A histidine sits on one of the β-strands of this fly protein, a farnesoic acid O-methyltransferase-like protein or possibly one domain of it. Its ring offers a binder both a flat face and polar edges. Around it lie threonines, a valine, a tyrosine and a glutamate, with loops at the margins of the site. The binder is a 112-residue nanobody.

Target sequence: MATAWISASVHGPYPPHMVPGGHDSDGTQIFVGRAHYAGDLLPAKVLPDKNAAYVAYGGQETLVEQVEVLVQRQLVWDTAVAGQVPLGAIVGGHTSDGEPLYIGRAHHEGSQTVGKVQCSHNCIYIPYGGAEVPVHTYEVLCER

Starting nanobody sequence: EVQLVESGGGLVQAGGSLRLSCVASGIDVSRSALAWYRQPPGNERDWVATIFKEIIVYADSVKGRFTVSRDNAKNTLYLQMNSLEPEDTATYYCWDFKYDIWGQGTLVTVSS

Predicted structure:
């Protein structure tokens, strides 16, 4: 089944077969999405049960209401560090200057949160607790 | 059960050196993504260094002074700290990525 980005409002409806991305610190399921913000296309944590989605940008965790959610069955999460991405990594977006952003997730304060892997910054950034949080050990979403 | 136990902390004068150890059980240090963090008194935890496979990366504040290594036979991760400064005073933790497990920490105090 091919990778597809499906438009959705955070209030739904959501397509079937959304890619799980982890969980919030309270156990709420996170799904993989992306959203346009401030000229960037950013990987997003999507929380259907909370009618919300968030992106990391400019030091902040920012709420967005319109997203694309990722639908695919044959993806895997591979461990990476220090801004590196494994072979087969999915490009989840880009900065306004054209730097590719990869889809990642990282542990933080009891969560496993979806964010943007930015190679030039040697980290993933995750939206968490109102902030854009850098983490140097993470997983990257890859095609087999 | 995964456990990480740090040791080797103590009181040291500025300019001195210490080596911290993190003994692991329930994981294989040679195959794990592991990190050192530190928490200065009254502050949040700060990332220090990460090791995964042959890749080691350091925070800018410690680059050139701190070195991560491991002894696979002892299943132990090390942090060699040289040219210590009072700003390096903190409780140092090792952390395992796969299981999101922290050690209990070892206190390093650097006096001027």
């Amino acid at each position: 089944m091919a990778t597809a980005w499906i438009s959705a409002s955070v209030h739904g409806p959501y397509p079937p077969h959304m890619v799980p991305g982890g969980h919030d610190s309270d156990g709420t399921q996170i799904f993989v999405g992306r959203a346009h913000y401030a000229g960037d296309l950013l990987p997003a944590k999507v929380l259907p049960d909370k009618n919300a989605a968030y992106v990391a940008y400019g030091g902040q965790e920012t709420l967005v209401e319109q997203v694309e959610v990722l639908v695919q069955r044959q993806l895997v999460w591979d461990t990476a560090v220090a801004g590196q991405v494994p072979l087969g990594a999915i490009v989840g977006g880009h900065t306004s200057d054209g730097e590719p952003l990869y889809i990642g997730r990282a542990h933080h304060e009891g969560s496993q949160t979806v964010g943007k892997v930015q190679c030039s910054h040697n980290c993933i950034y995750i939206p968490y607790g109102g902030a854009e949080v850098p983490v140097h050990t993470y997983e990257v979403l890859c095609e087999r | 059960e995964v456990q990480l136990v740090e040791s080797g902390g103590g009181l040291v004068q500025a300019g001195g050196s210490l080596r911290l150890s993190c003994v692991a059980s329930g994981i294989d240090v040679s195959r794990s993504a592991l990190a050192w963090y530190r928490q200065p008194p009254g502050n949040e935890r700060d990332w220090v260094a990460t090791i995964f496979k042959e890749i080691i990366v350091y925070a800018d504040s410690v680059k050139g002074r701190f070195t991560v290594s491991r002894d696979n036979a002892k299943n132990t991760l090390y942090l060699q700290m040289n040219s210590l400064e009072p700003e390096d005073t903190a409780t140092y933790y090792c952390w395992d990525f796969k299981y999101d497990i922290w050690g209990q920490g070892t206190l390093v105090t650097v006096s001027s």

All structures and changes in binding described here are computed, not measured. Residues are numbered sequentially along each chain, without an antibody numbering scheme.

In the starting model, the nanobody's CDR3 gathers W95, F97 and D100 around that histidine, target H107. Its CDR2 uses T50, F52, I55 and V57 to cover the target's T79, V81, A82 and Q84, while framework W47 rests against target H136. This design is the first running best.

## Variant 1: positions 55 and 95

Predicted affinity goes down for the variant combining I to F at position 55 with W to S at position 95. In the running best, I55 of CDR2 touches target V81 and Q84, and W95 of CDR3 lies against target H107 and T137. The variant cannot be placed reliably on the target, so its new contacts are unknown. Serine gives up a broad aromatic surface and phenylalanine adds bulk, and either could be responsible.

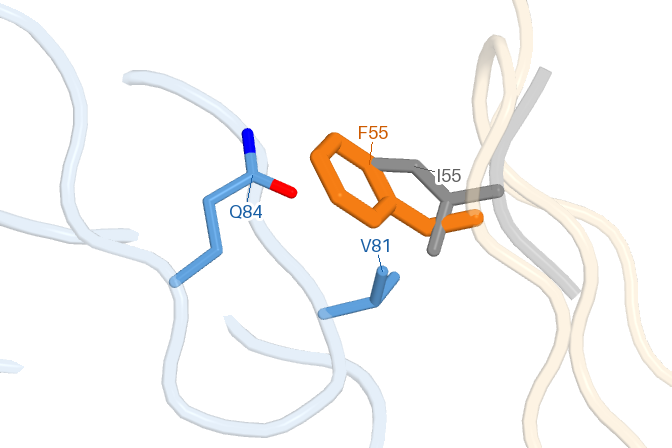
I to F at position 55 near target V81 and Q84, with the old side chain in gray, the new one in orange and target residues in blue. Each close-up shows one of several predicted models, with close polar atoms joined by dashes; a bond that most other predictions lack is treated as absent in the text.

## Variant 2: position 33

Changing A to E at position 33 is predicted to weaken binding. This CDR1 alanine only grazes target T79 and T137, and with glutamate the model settles on no dependable complex. A carboxylate is costly to take out of water, and there may be little room for one here.

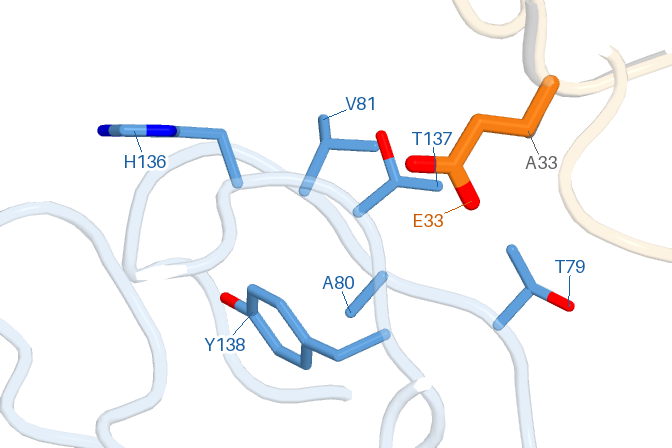
A to E at position 33, overlaid on the earlier design's pose, with target T79, A80, V81 and H136 to Y138.

## Variant 3: position 33

With A to R at position 33, binding to the target drops, per the model. Alanine's light touch on the two target threonines again gives way to an uncertain placement. Since both charges fare poorly, the likely problem is length or the burial of any charge, whatever its sign.

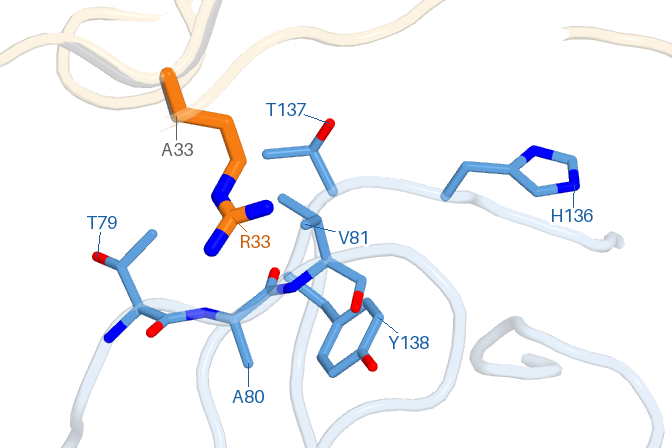
A to R at position 33, overlaid on the earlier design's pose, with target T79, A80, V81 and H136 to Y138.

## Variant 4: position 50

Predicted affinity falls for T to H at position 50. The CDR2 threonine does two jobs, touching target V81 and hydrogen bonding to target T137. The histidine variant has no trustworthy docked structure. Its ring can form hydrogen bonds too, but is probably too large to make this one from the same spot.

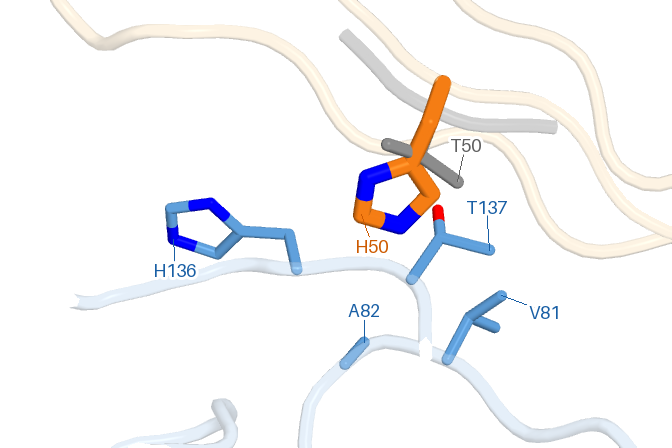
T to H at position 50, with target V81, A82, H136 and T137.

## Variant 5: position 100

The mutation D to H at position 100 weakens binding in the prediction. D100, in CDR3, sits against target H107, and its replacement leaves the binding arrangement unresolved. A carboxylate can be a good neighbor for a histidine, especially a protonated one, and a second imidazole may lose that complementarity.

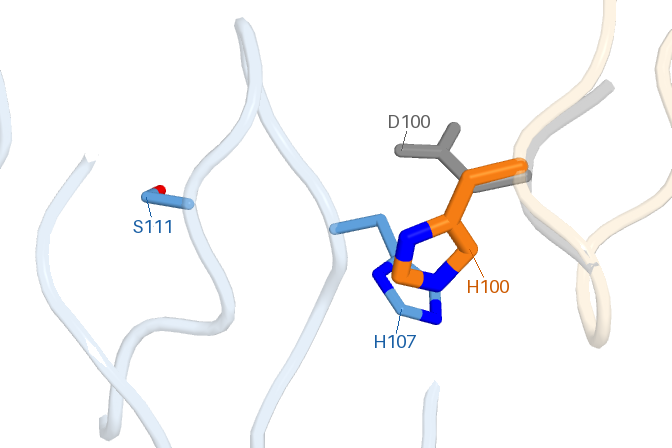
D to H at position 100, overlaid on the earlier design's pose, with target H107 and S111.

## Variant 6: position 95

When W to I is tried at position 95, modelled binding drops. Tryptophan spans target H107 and T137, whereas the isoleucine variant finds no convincing fit. Hydrophobicity alone therefore seems insufficient, and the breadth of the indole ring probably matters. Losing that ring could also account for variant 1.

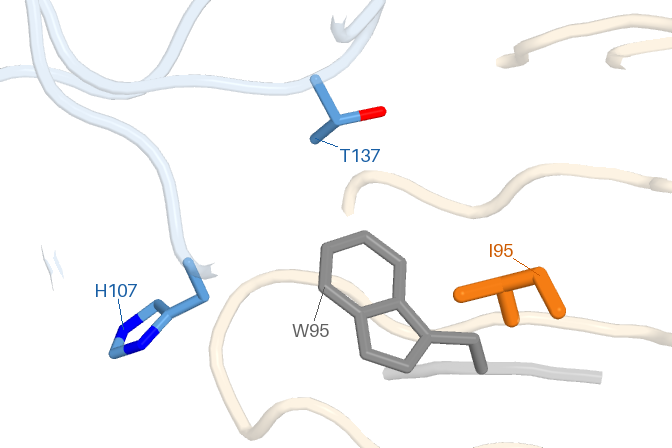
W to I at position 95, with target H107 and T137.

## Variant 7: positions 97 and 98

Predicted affinity rises sharply for the variant pairing F to H at position 97 with K to R at position 98, both in CDR3. F97 lies against target T79, H107, T137, Y138 and E139 and has a backbone hydrogen bond to H107. Histidine keeps that bond and the other contacts but no longer presses against H107. At position 98, arginine merely brushes H107, as lysine does.

A smaller, polar ring may suit the surrounding hydroxyls and carboxylate better, although this variant cannot divide the credit between its mutations. Both pass into the new running best.

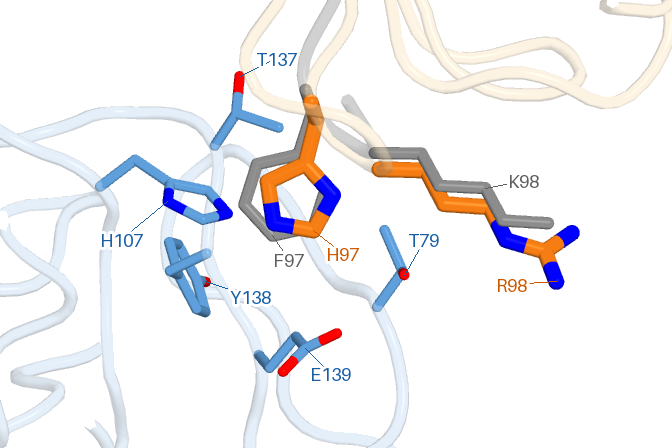
F to H at position 97 and K to R at position 98, with target T79, H107, T137, Y138 and E139.

## Variant 8: position 97

Changing H to R at position 97 is predicted to weaken binding greatly. Histidine nestles among target T79, T137, Y138 and E139, but with arginine no reliable complex emerges. Although E139 might seem to invite a positive charge, the long side chain probably cannot fit where the compact ring does.

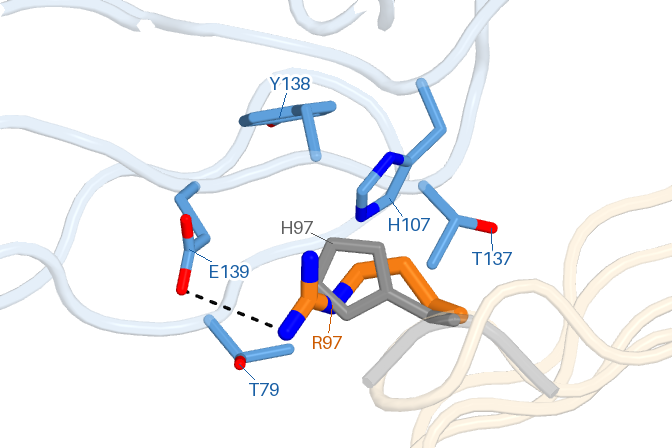
H to R at position 97, with target T79, H107, T137, Y138 and E139.

## Variant 9: position 57

With V to A at position 57, binding to the target rises, per the model. The CDR2 valine presses against A82 in a target loop, while alanine hardly reaches it. Less contact is better here, perhaps because the smaller residue lets the rest of the interface settle. A57 joins the running best.

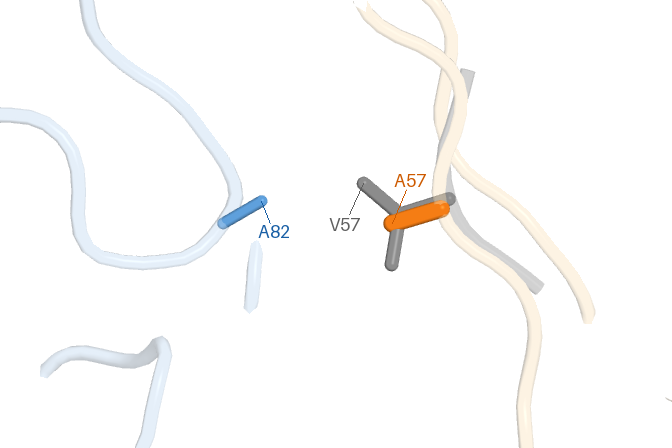
V to A at position 57, with target A82.

## Variant 10: positions 55 and 97

Predicted affinity goes far down for I to S at position 55 together with H to R at position 97. Beforehand, I55 touches target V81 and Q84, and H97 meets target T137 and E139 while keeping its backbone bond to H107. Afterward, the nanobody's position is uncertain. Arginine alone is very costly in variant 8, so little can be learned about the serine.

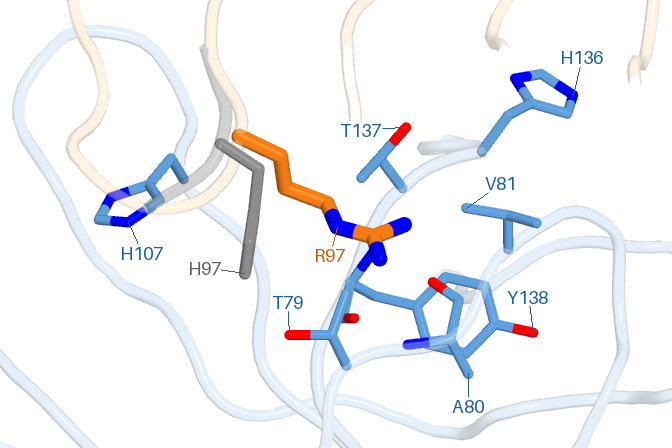
H to R at position 97, overlaid on the earlier design's pose, with target T79, A80, V81, H107 and H136 to Y138.

## Variant 11: position 57

The mutation A to L at position 57 weakens predicted binding by a wide margin. Where alanine skims target A82, leucine leans on it and also reaches target H136. The added contact brings no benefit. Alanine outperforms both valine and leucine, which suggests that bulk here crowds the target's loops.

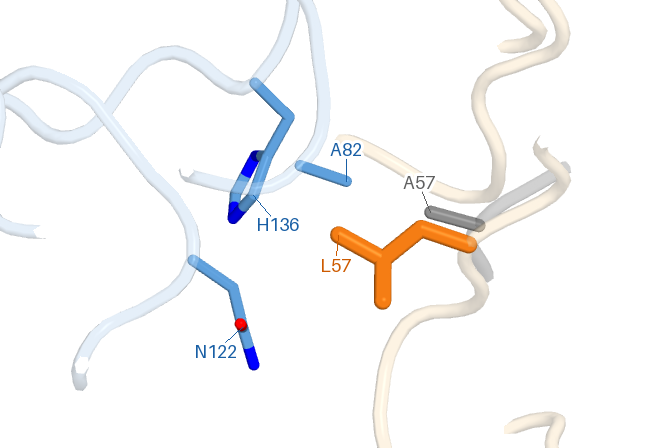
A to L at position 57, with target A82, N122 and H136.

## Variant 12: positions 50 and 55

When T to M at position 50 is tried with I to M at position 55, modelled binding drops steeply. Both original residues touch target V81, with I55 also reaching Q84, but the double methionine variant cannot be docked with confidence. Methionine lacks the hydroxyl that threonine can offer target T137. That loss would fit variant 4, though the mutation at position 55 may share the blame.

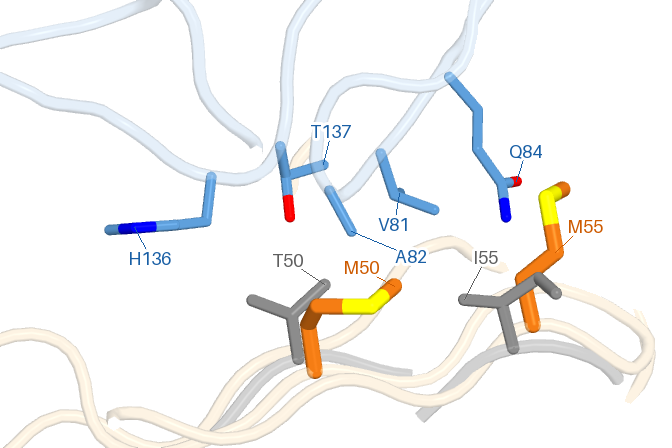
T to M at position 50 and I to M at position 55, with target V81, A82, Q84, H136 and T137.

## Variant 13: position 97

Predicted affinity falls sharply for H to F at position 97. Phenylalanine keeps the backbone bond to target H107 and the contacts with T137 and E139, and it adds packing against T79, H107 and Y138. Because R98 stays in place, this reversal isolates position 97 and points to histidine as a major source of the gain in variant 7. The chemistry of the ring appears to count for more than how much it touches.

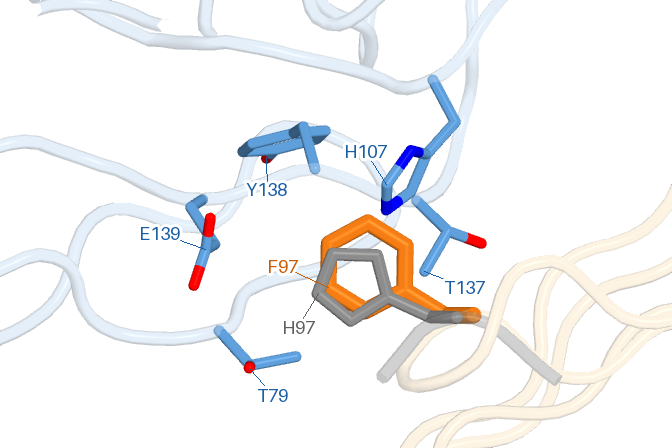
H to F at position 97, with target T79, H107, T137, Y138 and E139.

## Variant 14: position 52

Changing F to I at position 52 is predicted to improve binding. This CDR2 phenylalanine touches target T79 and V81, and isoleucine keeps both while adding A80 between them. Nearby, the nanobody's A57 now meets V81, and its I55 loses contact with V81 and Q84. The branched side chain seems to let CDR2 sit differently along the strand. I52 is carried into the running best.

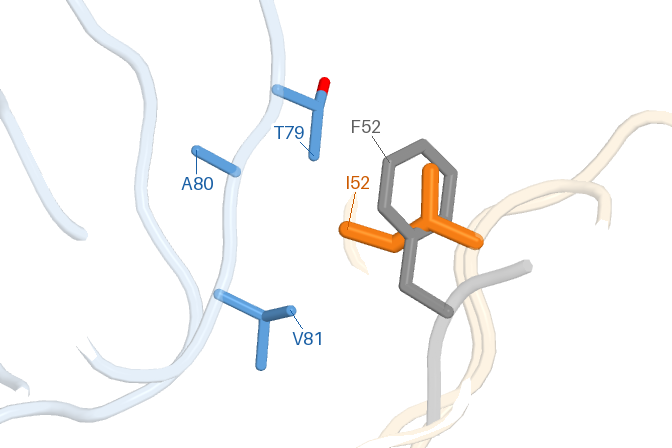
F to I at position 52, with target T79, A80 and V81.

## Variant 15: positions 52 and 97

With I to F at position 52 and H to K at position 97, binding drops heavily, per the model. I52 lines target T79 to V81, and H97 touches target T79, T137 and E139, but the variant yields no dependable structure. Restoring F52 recreates the previous running best, which does dock, so the lysine is the likely disruptor. Like arginine, it is long and charged.

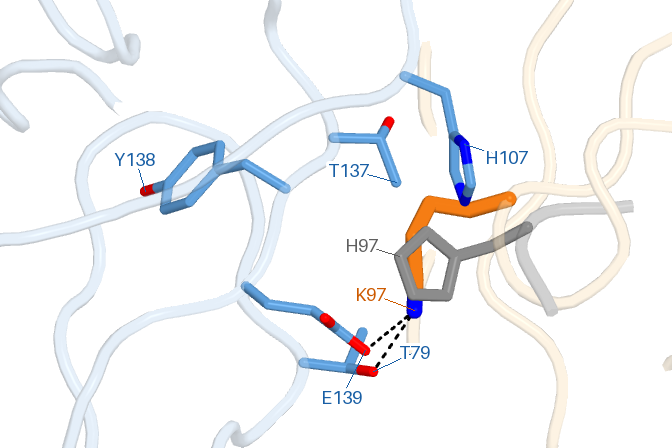
H to K at position 97, with target T79, H107, T137, Y138 and E139.

## What the target asks of a binder

The best design overall is variant 14, which carries F to I at position 52, V to A at position 57, F to H at position 97 and K to R at position 98. It is predicted to bind far better than the starting nanobody, and its interface is modelled with confidence.

Final nanobody sequence: EVQLVESGGGLVQAGGSLRLSCVASGIDVSRSALAWYRQPPGNERDWVATIIKEIIAYADSVKGRFTVSRDNAKNTLYLQMNSLEPEDTATYYCWDHRYDIWGQGTLVTVSS

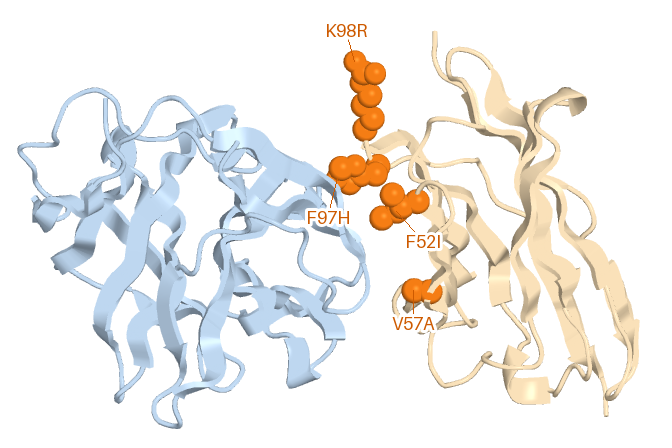
The whole final complex, with the target in pale blue, the nanobody in pale orange and the side chains that differ from the start as orange spheres.

Around target H107, T137 and E139, the predictions favor a compact, polar histidine at binder position 97, the broad ring of W95 and the carboxylate of D100. Along target T79 to V81, they favor modest side chains on the binder: T50 with its hydrogen bond to T137, a branched aliphatic residue at 52 and alanine at 57. The binder's W47 covers target H136 but is never varied, and the separate contributions of I55 and R98 remain unsettled.

The predictions argue against long, charged side chains at binder positions 33 and 97, phenylalanine at 97, added bulk at 50 or 57, and a smaller replacement for W95. On this surface, they favor a side chain of suitable size and polarity over one that simply touches more of the target.